Side-chain edits in a minibinder for a DUF721 domain-containing protein

The target is a DUF721 domain-containing protein from Schleiferiaceae: MKRKNELSLGEVLQLLKKKYGWGDKMMEVAAKNAWYRILGPVAQNHTINISYERQTLTIHLNSSVLREELWMYKEKLIKAINEEIGQEEIVVKNIVLL

The starting binder has 83 residues: MNEEGLEEDERELVRLMREHGPYPDEFYLVALETLRYSRGMAPERFRREFLRFLRENFPGEPKAKIARNIYEALLRVLEEAQQ

Predicted starting complex, target first:
Amino acid sequence: MKRKNELSLGEVLQLLKKKYGWGDKMMEVAAKNAWYRILGPVAQNHTINISYERQTLTIHLNSSVLREELWMYKEKLIKAINEEIGQEEIVVKNIVLL
Amino acid sequence: MNEEGLEEDERELVRLMREHGPYPDEFYLVALETLRYSRGMAPERFRREFLRFLRENFPGEPKAKIARNIYEALLRVLEEAQQ
Repeated sequence: MKRKNELSLGEVLQLLKKKYGWGDKMMEVAAKNAWYRILGPVAQNHTINISYERQTLTIHLNSSVLREELWMYKEKLIKAINEEIGQEEIVVKNIVLL
Repeated sequence: MNEEGLEEDERELVRLMREHGPYPDEFYLVALETLRYSRGMAPERFRREFLRFLRENFPGEPKAKIARNIYEALLRVLEEAQQ
């Protein structure tokens, strides 16, 4: 079912989206970009590692003071990240600060 | 992304995408397979169909920005090939 003239470009793109998990990868990139955009130089200077899986953004920080401060505002941080992402669905449900 | 074995238009696509990267390998693979399918397609048809797909599947920023950068790279390569 791969003859070029029998599939629209939209149908090919849907198949490729499923094949490579493109939708999930887009959510991962969007969540990470939102983190850096919201916190700017603070995120750039203090993020050791950041990962996204199952609607959870896990952030390893090199500052215990920053970690404690962000923990106190965790709910506001989650809200700000989702607002920056701008999707109808919630992309980040939880943040783990390490 | 390993560029060995890529055609000239495919190498140019990867180069254009890297201007806005880095991206996960999956994004490059989707773009490359899209290019291979779309060779010879009229650029106006490609624009219409790809942008419709983007609106339906990736509404909102920043996902729209990422997807638009990929689209622009593909369109540019297809337009150059039509000369």

The site is largely helical. Target Leu9, Leu13, Leu16, Tyr20, Trp22, Met26 and Val29 form a nonpolar surface, with polar residues among them and a further patch around Ile85 and Gln87. All structures and binding changes here are computed, not measured in the laboratory. Each design is made from, and compared with, the best so far, called the template. Edited residues belong to the binder, and their contact partners to the target.

The first design combines L29M, T34I and R39H. Leu29 rests on target Tyr20 and Thr34 on Leu13, while Arg39 has no stable partner. Predicted affinity decreases sharply, and no reliable binding arrangement emerges. Branched, bulkier isoleucine may crowd Leu13, but the three edits cannot be separated.

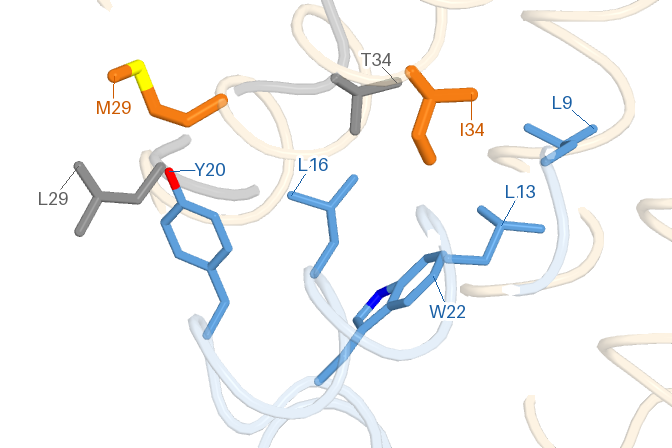
T34I and L29M near target Leu13 and Tyr20, with old side chains gray, new ones orange and target residues blue. Only one of the repeated predictions is pictured each time, with dashes for its possible hydrogen bonds; only those that persist from model to model count as bonds in the text.

F46L and F53Q replace two rings in the binder's third helix, where Phe46 touches target Leu9 and Phe53 spans Leu13, Gln14 and Trp22. Predicted affinity decreases. Leu46 still reaches Leu9, and Gln53 keeps Leu13 and hydrogen-bonds to Lys17, but leaves Trp22. Binder Met41 and Phe50 also lose Leu9, suggesting looser nonpolar packing.

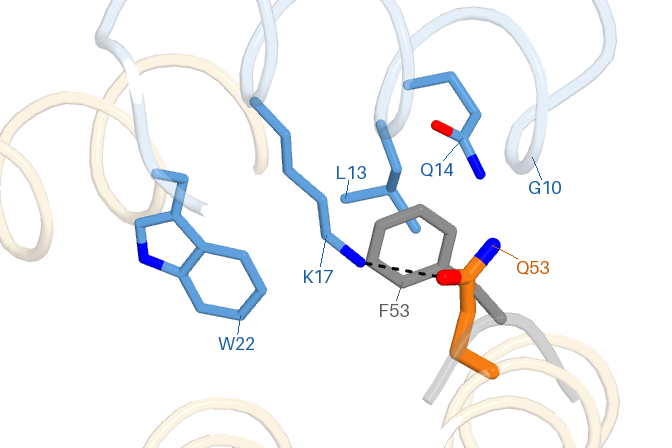
F53Q with target Leu13, Gln14, Lys17 and Trp22.

Next come E26D, K63N and I70V. Glu26 lies against target Tyr20, Lys63 against Met26, Ala30 and Gln87, and Ile70 grazes Trp22. The result is a large decrease in predicted affinity, with no dependable model of the complex. Each edit shortens a side chain, so lost reach is a plausible shared cause.

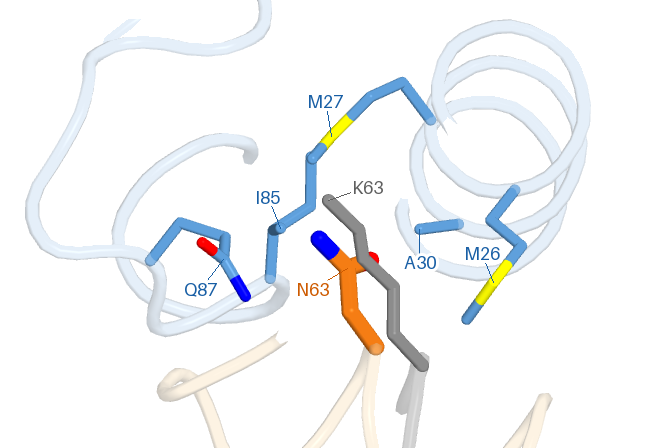
K63N with target Met26, Ala30 and Gln87.

F53M alone changes the ring that meets target Leu13, Gln14 and Trp22. Predicted affinity decreases steeply, and the binder cannot be placed with confidence. Nonpolar character is evidently insufficient here, and the flat ring probably fits best. Why methionine fares worse than the earlier glutamine design is unexplained.

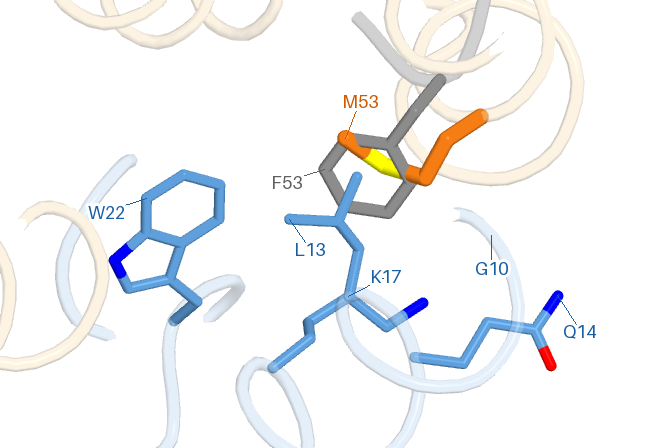
F53M with target Leu13, Gln14 and Trp22.

F58A trims a loop residue that contacts target Lys17, Trp22 and Met26. Predicted affinity decreases. Ala58 holds none of these contacts, and binder Val30 loses Trp22 too. A new salt bridge from binder Glu26 to target Lys25 apparently cannot compensate for uncovering this nonpolar patch.

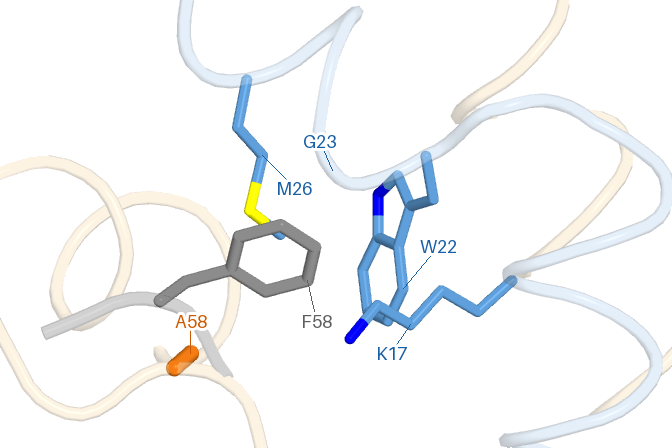
F58A with target Lys17, Trp22 and Met26.

L29Y and N57P alter the leucine on target Tyr20 and an asparagine hydrogen-bonded to Gln14 and Lys17. This design shows a decrease in predicted affinity. Tyr29 stays on Tyr20, but Pro57 only brushes Gln87, and binder Phe58 loses Trp22 and Met26. Proline, lacking a backbone amide hydrogen, may distort the end of the helix and displace its neighbor.

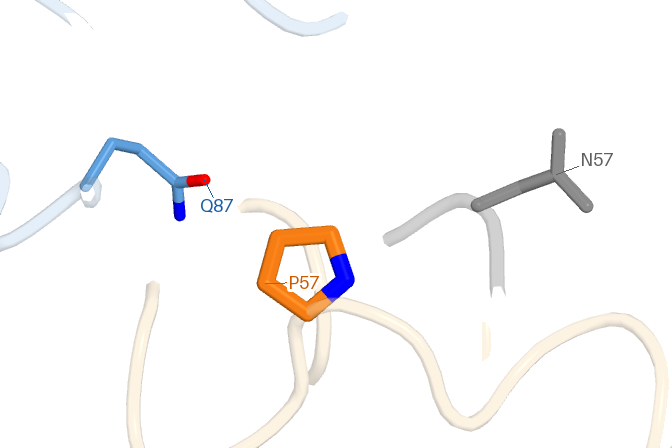
N57P with target Gln87, the old binder laid onto the new pose.

K63M changes the lysine lying against target Met26, Ala30 and Gln87. Predicted affinity increases, and this design becomes the template. Met63 keeps all three partners and adds Met27, although binder Phe58 loses Lys17. Methionine likely preserves lysine's unbranched reach without bringing a charge into mostly nonpolar surroundings.

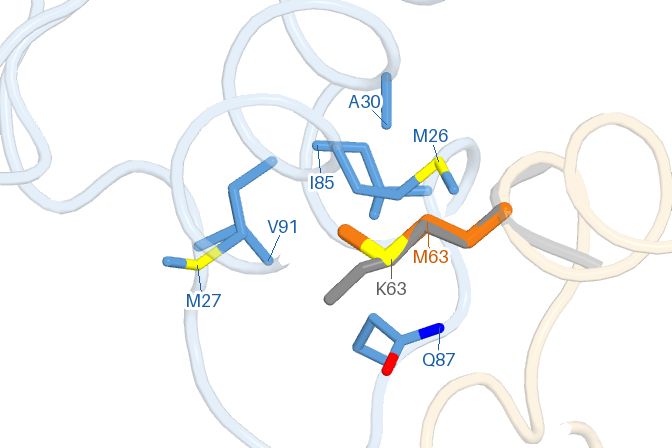
K63M with target Met26, Met27, Ala30 and Gln87.

F46Q puts an amide in place of the ring touching target Leu9. Predicted affinity decreases greatly, leaving no credible bound structure. Leu9 is also surrounded by binder Tyr37, Met41 and Phe50, and a polar group probably disrupts that hydrophobic cluster.

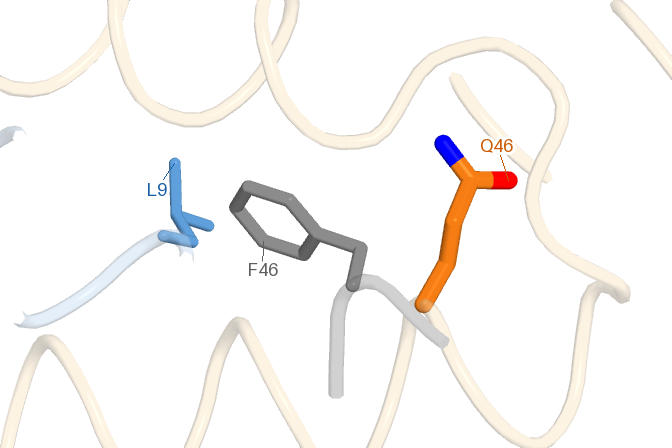
F46Q with target Leu9.

E33D is paired with I66F. Glu33 packs against target Leu16 and Tyr20, forms a salt bridge with Lys19 and hydrogen-bonds to Tyr20, while Ile66 touches Met26 and Val29. A large decrease in predicted affinity follows. Asp33 retains both polar bonds but no longer packs on Tyr20, and Phe66 loses Met26. Either loss could matter, and intact polar bonds do not rescue the design.

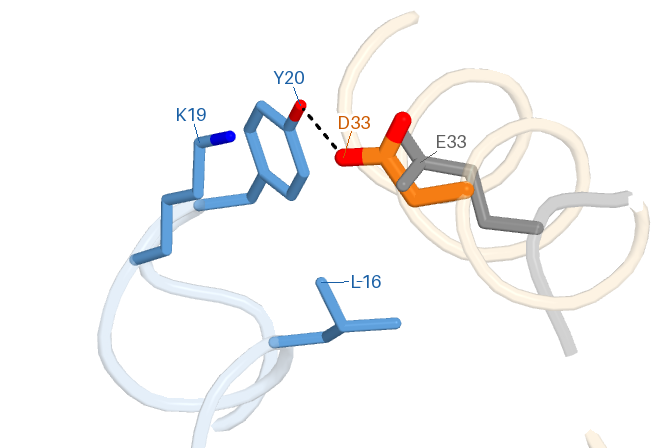
E33D with target Leu16, Lys19 and Tyr20.

F58Y adds a hydroxyl to the ring now resting on target Trp22 and Met26. Predicted affinity decreases. Tyr58 keeps Met26 but exchanges packing on Trp22 for a hydrogen bond. Read alongside F58A, this suggests that the position suits a large, wholly nonpolar side chain.

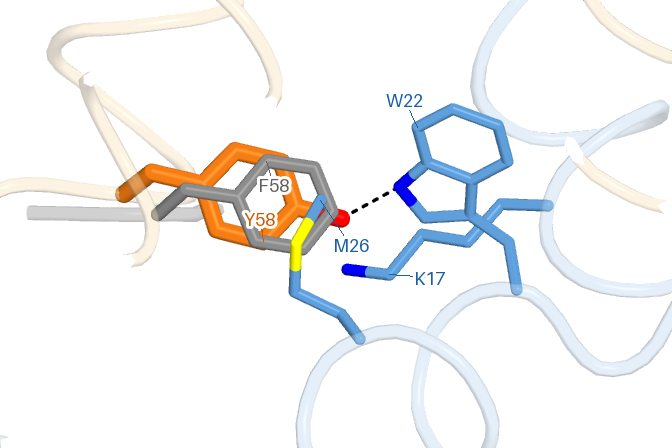
F58Y with target Trp22 and Met26.

M41V and F53V replace the methionine on target Leu9 and the ring on Leu13, Gln14 and Trp22. Predicted affinity decreases markedly, and the binder's placement becomes uncertain. Short valines probably leave gaps, consistent with F53M, though each edit's share is unknown.

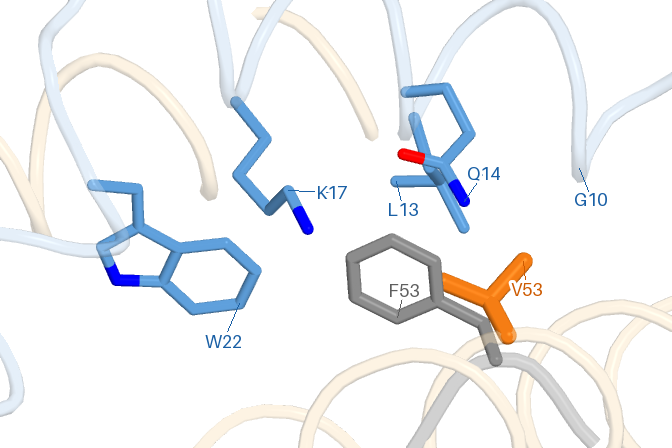
F53V with target Leu13, Gln14 and Trp22.

F53Y and F58Y add hydroxyls to both rings that touch target Trp22. Predicted affinity decreases. Tyr53 keeps Leu13 and Gln14 but trades Trp22 for Gly10, while Tyr58 packs on Trp22 and Met26. Burying hydroxyls may be costly even when packing survives. Since F58Y is unfavorable alone, the effect of F53Y remains unclear.

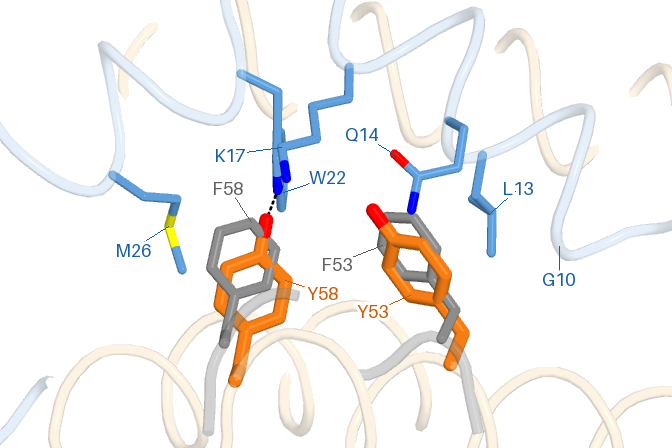
F53Y and F58Y with target Gly10, Leu13, Gln14, Trp22 and Met26.

S38E, F53L and M63L alter a serine grazing target Leu9, the ring on Leu13, Gln14 and Trp22, and the methionine on Met26, Met27, Ala30 and Gln87. The decrease in predicted affinity is large, and no trustworthy complex results. Losing Phe53 might suffice, although a charge near Leu9 or branching at position 63 could contribute.

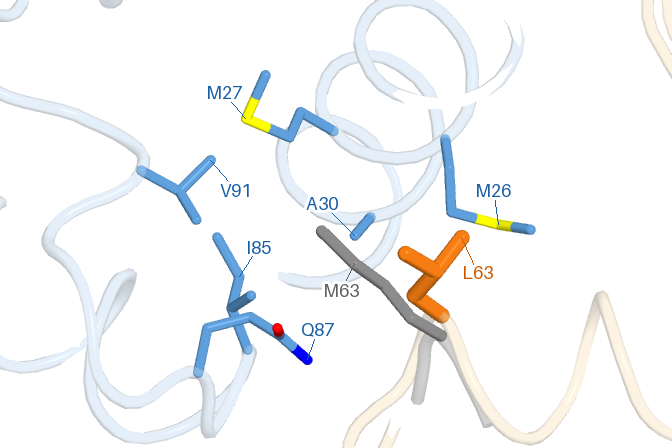
M63L with target Met26, Met27, Ala30 and Gln87, the variant laid onto the earlier design's pose.

Another design combines L29F, F46L and P59A. Leu29 contacts target Tyr20, Phe46 contacts Leu9, and Pro59 lightly touches Gln87. Predicted affinity decreases. Phe29 finds no additional partner, and the Ala59 backbone hydrogen-bonds to Gln87. Leu46 hardly reaches Leu9, a possible cause, as both designs containing F46L fall short.

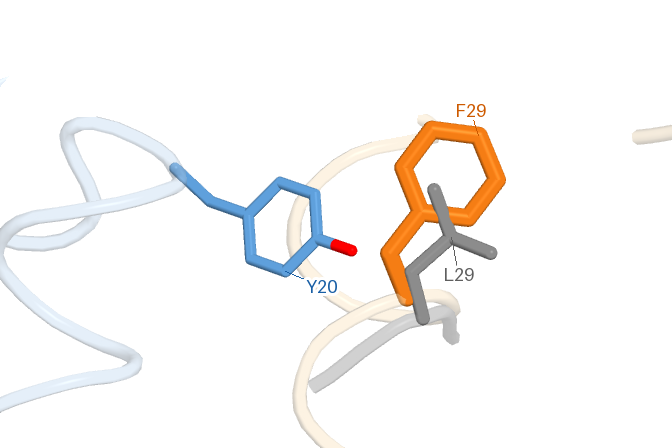
L29F with target Tyr20.

G21E changes a loop glycine with no stable partner, and P62G a proline resting on target Ile85. Predicted affinity increases, and both edits enter the template. Gly62 forms a backbone-to-backbone hydrogen bond with Ile85, binder Met63 gains Ile85, and Glu21 just reaches Val29 and Asn33. Removing proline frees an amide hydrogen and may allow a closer approach, despite bringing binder Lys65 near the like-charged target Arg37. Neither edit is tested alone.

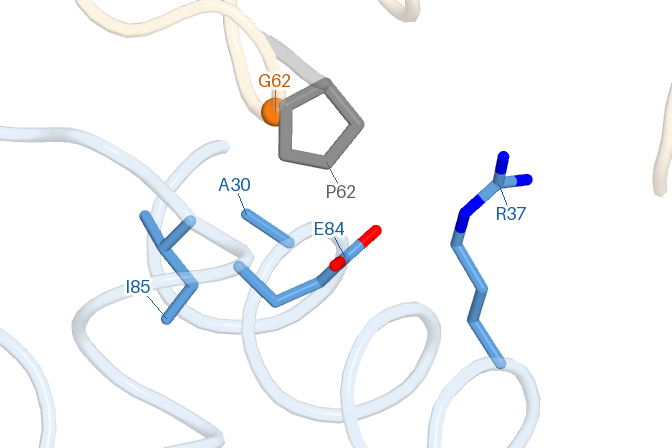
P62G with target Ala30, Arg37, Glu84 and Ile85.

S38A and E80A replace the serine at the edge of target Leu9 and a glutamate without a lasting contact. Predicted affinity is essentially unchanged, and the template stays. Neither alanine engages the target, as seems reasonable for peripheral positions.

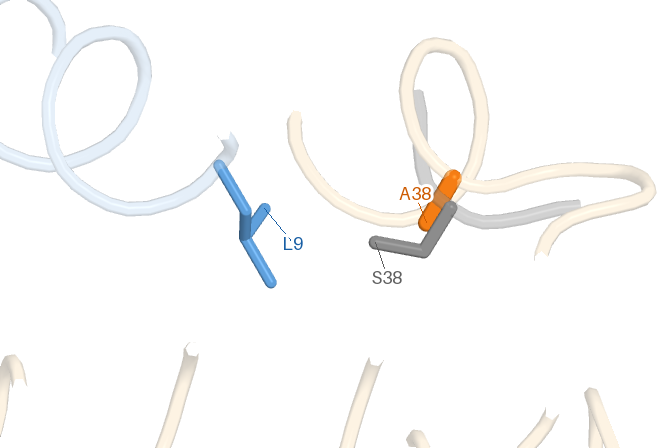
S38A with target Leu9.

R11K, L54I and N57S change two residues with no regular target contact and the asparagine hydrogen-bonded to Gln14 and Lys17. Predicted affinity increases, and all three are kept. Ser57 bonds only to Gln14, Lys11 and Ile54 remain off the interface, and binder Pro24 regains a contact with target Lys25 lost in the previous template. The contacts do not clearly explain the gain, which may involve the binder's internal packing.

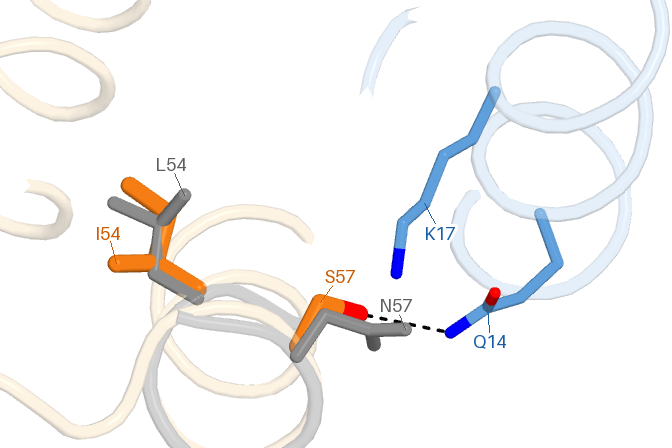
N57S and L54I with target Gln14 and Lys17.

This is the best design overall, with a confidently modelled interface and a predicted affinity far above the starting binder's. It carries R11K, G21E, L54I, N57S, P62G and K63M: MNEEGLEEDEKELVRLMREHEPYPDEFYLVALETLRYSRGMAPERFRREFLRFIRESFPGEGMAKIARNIYEALLRVLEEAQQ

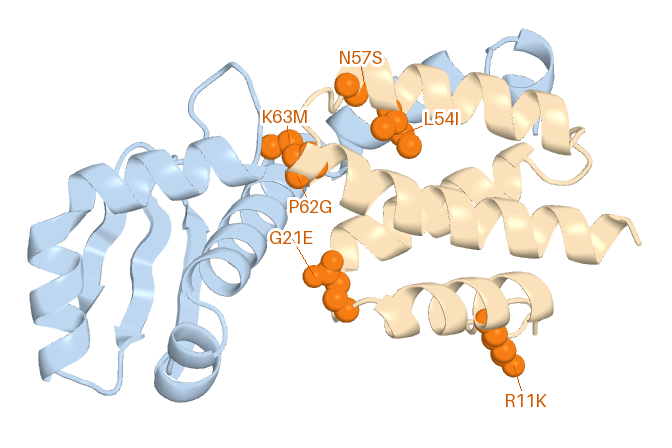
The final complex, with the target pale blue, the binder pale orange and side chains that differ from the start as orange spheres.

For this target, the predictions favor a continuous nonpolar face. Single edits support phenylalanine at binder position 46 against target Leu9, at 53 against Leu13 and Trp22, and at 58 against Trp22 and Met26. They also support long, uncharged methionine at 63, beside target Met26, Met27 and Ala30. Binder Phe27, Val30, Tyr37 and Phe50 complete this face but are never varied.

Combined edits give weaker support for keeping binder Glu33, which joins packing on target Tyr20 to a salt bridge with Lys19, and for Ile66 against Met26 and Val29. They also favor a small polar residue at 57 facing target Gln14, and glycine at 62, whose backbone can pair with target Ile85. The predictions argue against shrinking the three tested phenylalanines or making them more polar, against trading packing for an extra hydrogen bond, and, more tentatively, against proline at 57.